Tuning a nanobody against a MazF toxin

A glutamate sits on a helix of this target, offering a negative charge beside a mostly nonpolar patch of leucine, proline and tryptophan. The protein is the mRNA-degrading endonuclease toxin of a MazEF toxin-antitoxin module from Actinomycetes, and our binder is a 116-residue nanobody. All structures and binding effects here are computed, and none is measured.

Target sequence: MSLRRGEVWTLHGYPLPVVVVSGGMYNDQPQPHSVLAMPVLTAESLEAWTVPLADGQYAVVDRIRPYPKEDFRQRQRQIDARALAEVDTLLFKILATN

Starting nanobody: EVQLVESGGGQVETGGSLRLSCQASGSLSSLIRVAWFRQRPGKEREFVATIMILTGRTTYGSSVKGRFTISRDNAKSTVYLQMNSLKPEDTAVYYCYAWGDSGESWGQGTQVTVSS

The predicted pose of the binder on its target:
């Protein structure tokens, strides 16, 4: 099963779907057995550290974390490339802004 | 803090159109996103539309998608909400919202009234 950056997936054992944000260089390594992703909220939100993905859905950028590859169940969609760029920008602001 | 001033509200008949403006006190480039929210009588404030400043990408609430369009003019530091095919249920106070490196800002709101 291939997990690609920008894919939204449901997970076994987690209440929210996630969007994969790590790239193929990281995802295709035999270890760690995880990918980096962030949860997707399905309700409207005024969250400062979010990126809108579709109507009523938002990626929660500051909740990026590893998720075990074995927990991924169903691929829902690929998000817009511009949304991914916005995620990258926010992530860099989180990590590098003092 | 960025200051936001809405304008363009007023009364309009069902089926009509109106354009709201939100002028920011500084360059839009200092913002991550600008959005419109509305508060209908007796209801909680609800999301209407947003534009991501970096990319120009837009998203809409389900009740307005296809009828409303958010846009911007960077030279005028202004974000617009074009409202077409207006219905009585669009009657609300419309608020401009911005978020950027210096935090959140809300405008004071502008009344839109759609008569039947």
């Amino acid at each position: 099963m291939s997990l690609r950056r920008g894919e939204v997936w449901t997970l076994h054992g987690y209440p929210l779907p996630v969007v994969v944000v790590s790239g193929g260089m990281y995802n295709d390594q035999p270890q760690p057995h995880s990918v980096l992703a962030m949860p997707v909220l399905t309700a409207e939100s005024l969250e400062a550290w979010t990126v809108p993905l579709a109507d009523g859905q938002y990626a929660v950028v500051d909740r990026i974390r590893p998720y075990p590859k074995e927990d991924f169940r169903q691929r829902q969609r690929q998000i817009d490339a511009r949304a991914l760029a916005e995620v990258d920008t926010l992530l860099f602001k989180i990590l590098a802004t003092n | 803090e960025v200051q936001l001033v809405e304008s363009g509200g007023g009364q309009v008949e069902t089926g009509g159109s109106l354009r709201l403006s939100c002028q920011a006190s500084g360059s839009l480039s200092s913002l991550i996103r600008v959005a419109w929210f509305r508060q209908r009588p007796g209801k909680e404030r609800e999301f209407v539309a947003t534009i991501m400043i970096l990319t120009g990408r837009t998203t809409y609430g389900s009740s307005v998608k296809g009828r409303f369009t958010i846009s911007r003019d960077n030279a005028k530091s202004t974000v617009y909400l074009q409202m077409n095919s207006l219905k009585p249920e669009d009657t609300a106070v419309y608020y401009c919202y911005a978020w950027g490196d210096s935090g959140e800002s809300w405008g004071q709101g502008t009344q839109v009234t759609v008569s039947s």

Numbering runs sequentially along each chain, without an antibody scheme. The glutamate is the target's Glu86, and its helix also carries Arg82, Thr89, Leu90 and Lys93. Each variant is built on and compared with the parent sequence, meaning the best design so far.

Before we order I32L, does it hurt binding? No, it is predicted to be essentially neutral. The binder's Ile32, in CDR1, rests against the target's Leu90 and Lys93, while leucine keeps only Lys93. Elsewhere, the backbone of binder Tyr60 gains a hydrogen bond to target Asp55, perhaps offsetting the loss. Isoleucine stays.

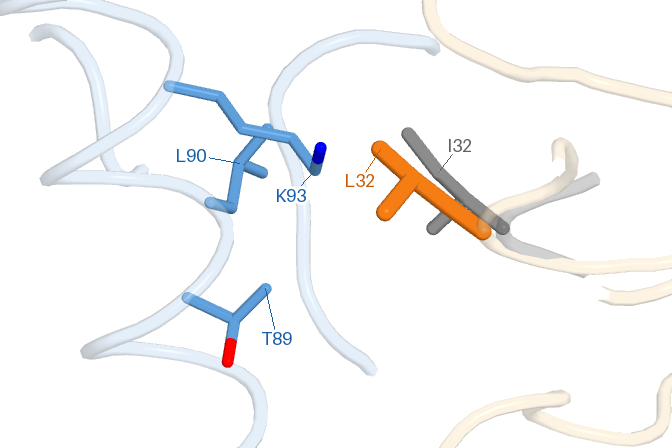
I32L near target Thr89, Leu90 and Lys93, with the old side chain gray, the new one orange and target residues blue. In every panel, a dashed line is a polar contact in that particular model; only those that persist from model to model count as bonds in the text.

What should we expect from M52L? Probably much weaker binding, with no reliable pose. In CDR2, the binder's Met52 lies against target Pro52 and Glu86. Leucine is also hydrophobic, but its shorter, branched shape may fill this space poorly.

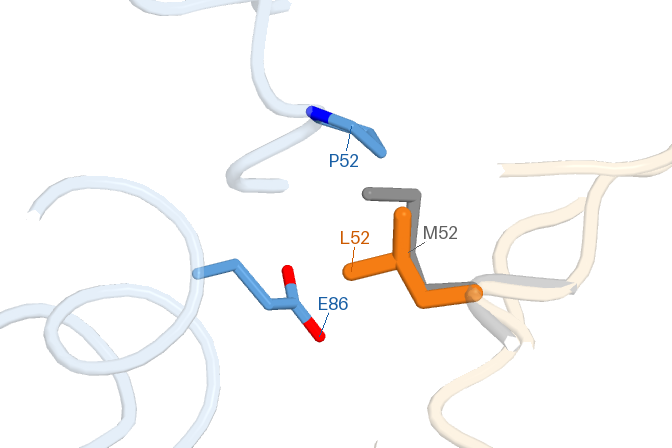
M52L overlaid on the parent pose, with target Pro52 and Glu86.

If we introduce R57Y, does binding go down? Yes, it is predicted to drop sharply, and the placement becomes uncertain. The binder's Arg57, also in CDR2, forms a salt bridge with target Glu86, hydrogen-bonds to the backbone of Pro52 and touches Asp80, Arg82 and Ala83. Tyrosine can donate a hydrogen bond but has no positive charge for the glutamate.

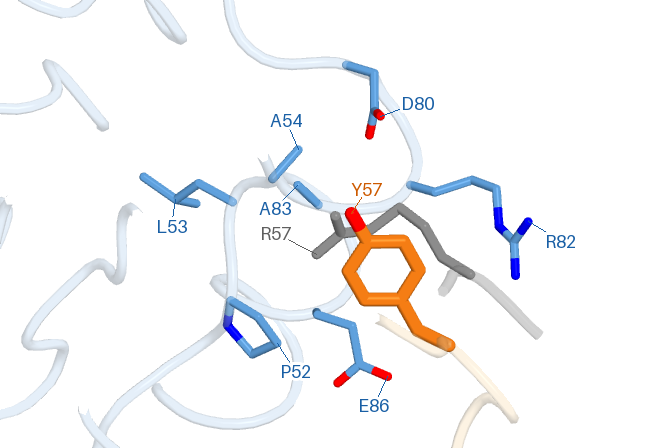
R57Y among target Pro52, Asp80, Arg82, Ala83 and Glu86.

Does the R57F variant bind more tightly than the parent sequence? No, modelled binding is far weaker, without a trustworthy pose. Phenylalanine offers packing surface but can make neither of arginine's polar links, suggesting that bulk alone is insufficient.

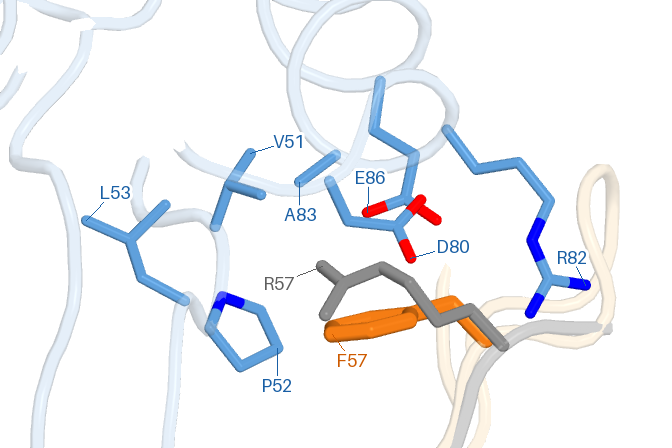
R57F overlaid on the parent pose, with target Pro52, Arg82 and Glu86.

Would ordering R33N cost us any binding? Yes, predicted binding suffers badly, and no convincing complex emerges. The binder's Arg33, in CDR1, hydrogen-bonds to the target backbone at Glu47 and Thr50. Asparagine is polar too, but probably too short to span that gap.

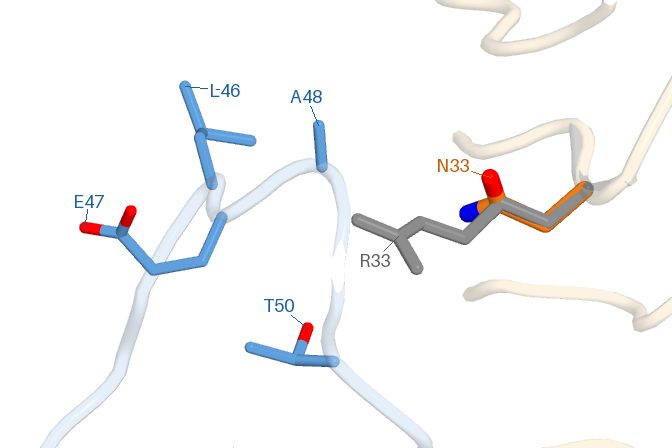
R33N overlaid on the parent pose, with target Leu46, Glu47, Ala48 and Thr50.

What is R57K likely to do to binding, if anything? Probably weaken it greatly, with the pose left in doubt. Lysine keeps the positive charge but lacks arginine's flat guanidinium group, whose several donors may be needed to hold target Glu86 and the Pro52 backbone at once.

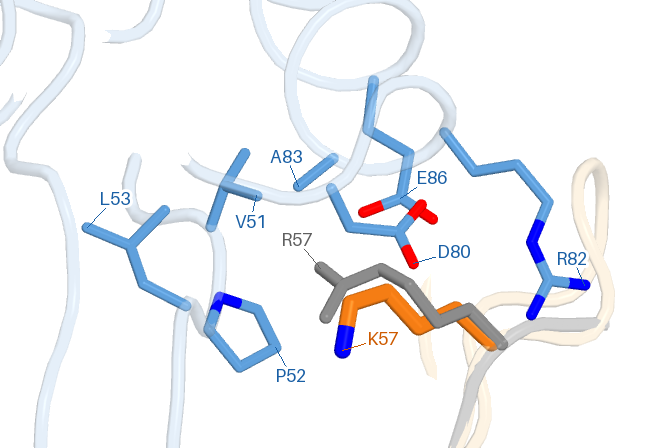
R57K overlaid on the parent pose, with target Pro52, Arg82 and Glu86.

Does binding fall with L54P? Yes, the prediction is a steep fall and no dependable pose. The binder's Leu54, in CDR2, leans on target Thr89. That is a small contact to lose, so the likelier problem is that proline restricts the backbone and distorts the loop.

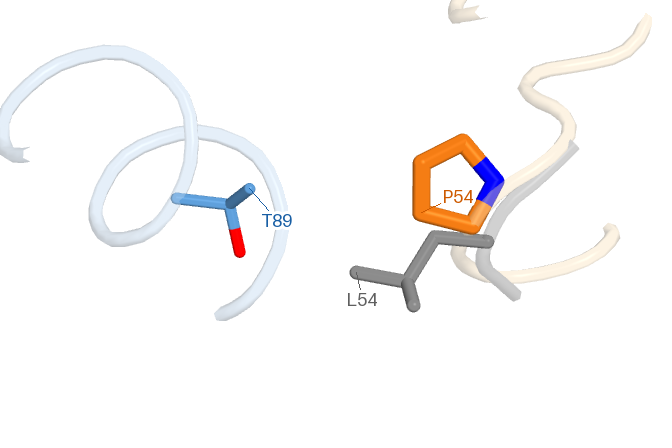
L54P overlaid on the parent pose, with target Thr89.

Does M52F + G56D + D101W bind more tightly than the parent sequence? Yes, it is predicted to. The binder's Phe52 gives up target Pro52 but keeps Glu86 and adds Thr89 and Leu90. In CDR3, Trp101 trades aspartate's salt bridge with target Lys93 for packing against Thr89, Phe92, Lys93 and Thr97, plus a backbone hydrogen bond to Lys93. Binder position 56 only grazes target Arg82, whether glycine or aspartate.

The surroundings shift too. Binder Gly100 and Trp99 gain target Lys93, and Phe47 meets target Ser45, while binder Ile32, Arg33 and Trp99 lose target Leu90, Glu47 and Ala48, respectively. Broader coverage of the helix plausibly helps, though this variant cannot divide the credit. All three mutations enter the parent sequence.

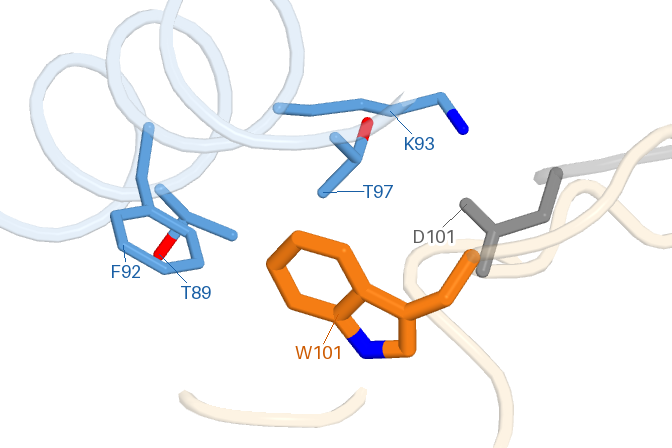
D101W beside target Thr89, Phe92, Lys93 and Thr97.

Before W99M goes on the order sheet, does it hurt? No, it is predicted to help. The binder's Trp99, in CDR3, touches target Trp49, Leu90 and Lys93, whereas methionine touches Ala48 and Lys93. Binder Ile32 also picks up target Thr89. These contacts don't clearly explain the gain, though a flexible side chain may let its neighbours settle. Met99 is carried forward.

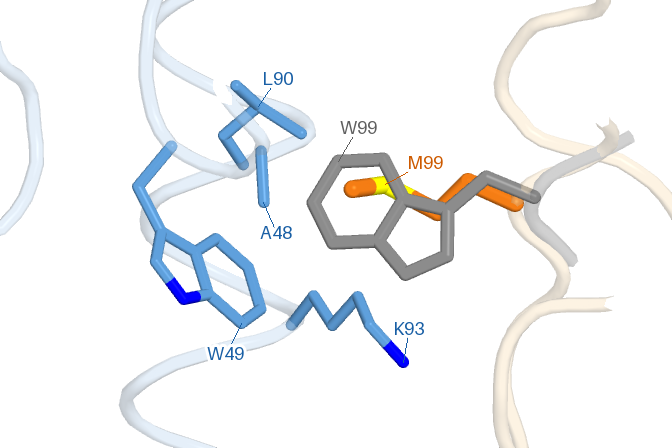
W99M among target Ala48, Trp49, Leu90 and Lys93.

What would you expect of R33Q? Probably a large loss of binding, with an unreliable pose. In this parent sequence, Arg33 lies against target Leu46 and hydrogen-bonds to the Thr50 backbone. Glutamine is longer than asparagine, yet still lacks arginine's reach and charge, either of which may matter.

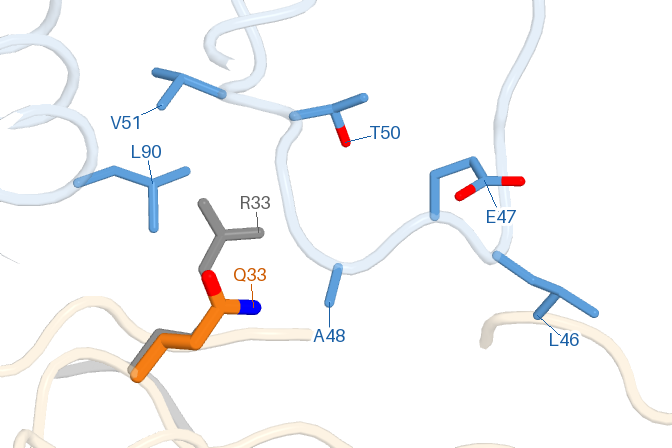
R33Q near target Leu46, Glu47, Ala48 and Thr50.

If we make L54Q, does binding go down? No, predicted binding goes up. By now the binder's Leu54 only brushes target Thr89, and glutamine turns that into a hydrogen bond. An amide suits threonine's hydroxyl, which may outweigh binder Met99 losing target Ala48. Gln54 joins the parent sequence.

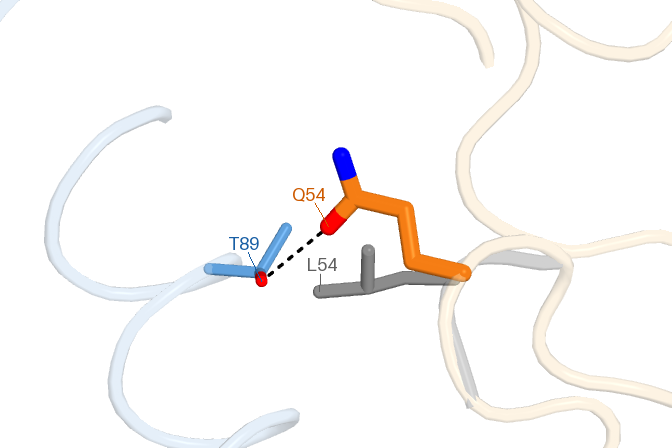
L54Q beside target Thr89.

Does the F52M variant bind more tightly than its parent? No, computed binding is far weaker, and the pose is uncertain. This reversion removes the ring lying across target Glu86, Thr89 and Leu90. Methionine served in the starting design, but the present interface appears to depend on phenylalanine's broad face.

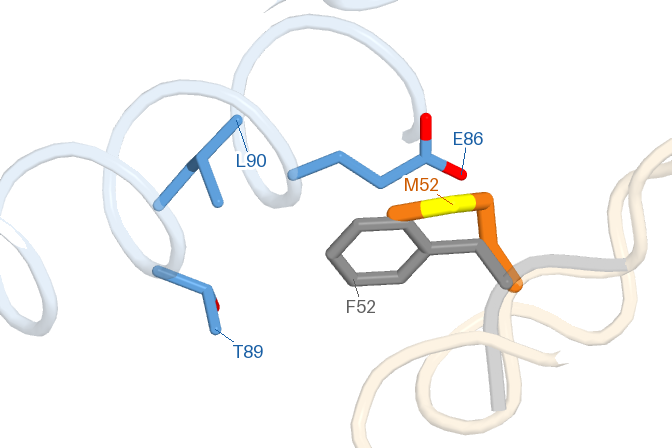
F52M with target Glu86, Thr89 and Leu90.

Would R57D hurt binding if we ordered it? Yes, severely in the prediction, with no settled placement. Aspartate cannot replace arginine's bond to the target's Pro52 backbone, and it would bring a negative charge near Glu86, probably turning attraction into repulsion.

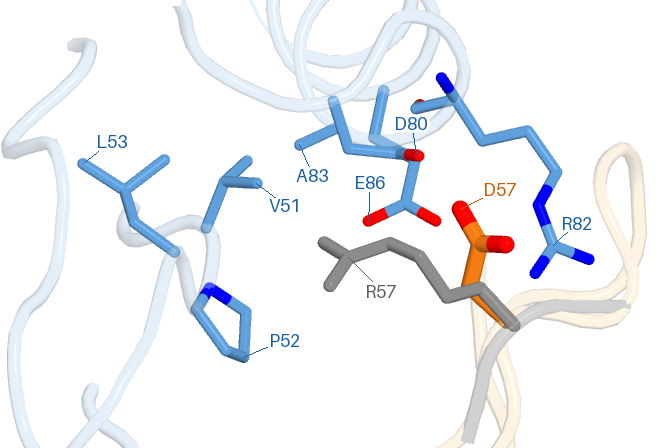
R57D overlaid on the parent pose, with target Pro52, Arg82 and Glu86.

What might R33S + R57M + W101T do to binding? Probably weaken it drastically, leaving no credible pose. Gone are the binder's Arg33, now bonded to the target backbone at Ala48 and Thr50, the Arg57 salt bridge and the large Trp101 ring. Any of these losses could matter, and their effects cannot be separated here.

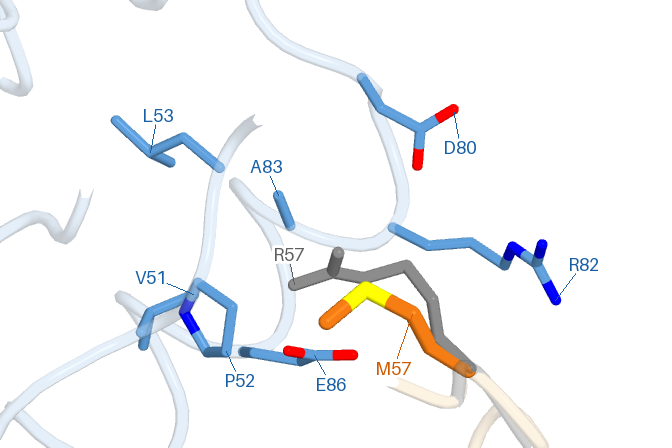
R57M overlaid on the parent pose, with target Pro52, Arg82 and Glu86.

Does binding drop with R57S? Yes, heavily by prediction, and again the pose is doubtful. Serine is uncharged and probably too small to connect target Pro52 and Glu86. Like the other replacements here, it points to a need for arginine's length, charge and donors together.

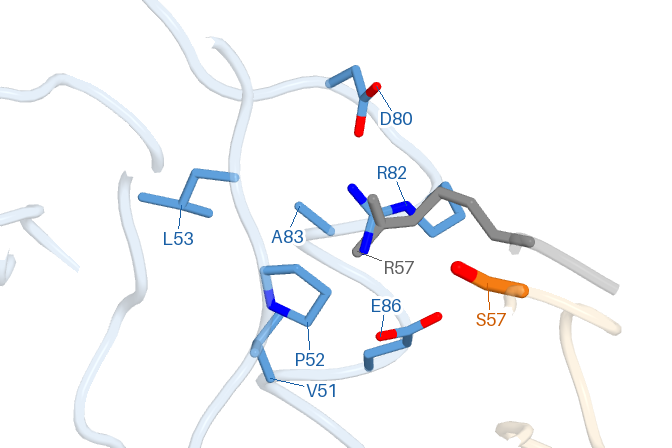
R57S among target Pro52, Arg82, Ala83 and Glu86.

Is W101D a tighter binder than the parent sequence? No, predicted binding is much weaker. Aspartate restores the salt bridge with target Lys93 but gives up tryptophan's packing from Thr89 to Thr97 and its backbone hydrogen bond. Binder Met99 and Gly100 lose their hold on Lys93 too. An exposed charge pair seems a poor substitute for the ring, and Trp101 stays.

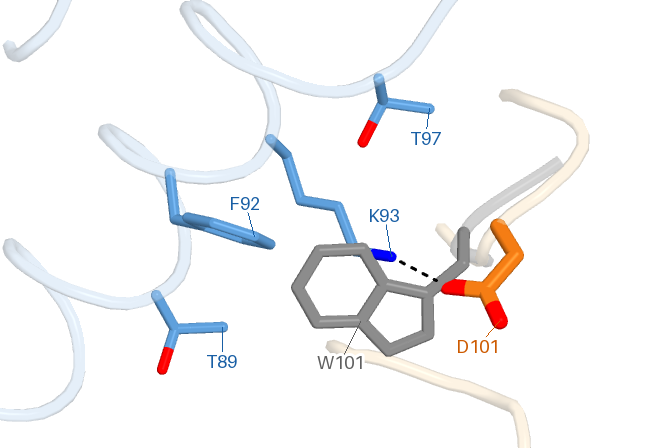
W101D beside target Thr89, Phe92, Lys93 and Thr97.

The best design overall carries M52F + L54Q + G56D + W99M + D101W. It is predicted to bind far better than the starting nanobody, although its modelled interface is only moderately confident.

Final nanobody: EVQLVESGGGQVETGGSLRLSCQASGSLSSLIRVAWFRQRPGKEREFVATIFIQTDRTTYGSSVKGRFTISRDNAKSTVYLQMNSLKPEDTAVYYCYAMGWSGESWGQGTQVTVSS

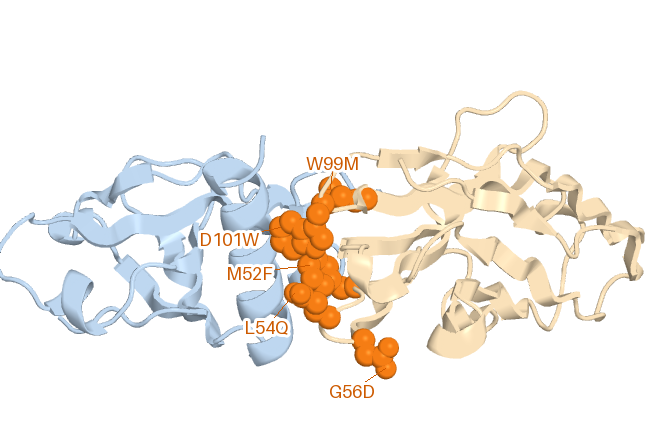
The final complex, with the target pale blue, the binder pale orange and side chains that differ from the start as orange spheres.

So what does this target want? The predictions favor two arginines on the binder: Arg57 to link target Glu86 with the Pro52 backbone, and Arg33 to reach the backbone at Ala48 and Thr50. Along the target's helix, they favor aromatic rings, with binder Phe52 over Glu86, Thr89 and Leu90, and binder Trp101 against Thr89, Phe92, Lys93 and Thr97. Binder position 54 does best with glutamine bonding to target Thr89, and position 99 prefers flexible methionine to tryptophan. Position 32 tolerates leucine in the starting design, while Asp56 is never tested alone.

The same predictions argue against replacing either arginine (even with lysine at 57), putting proline at 54, using leucine or returning to methionine at 52, or trading the tryptophan at 101 for a salt bridge.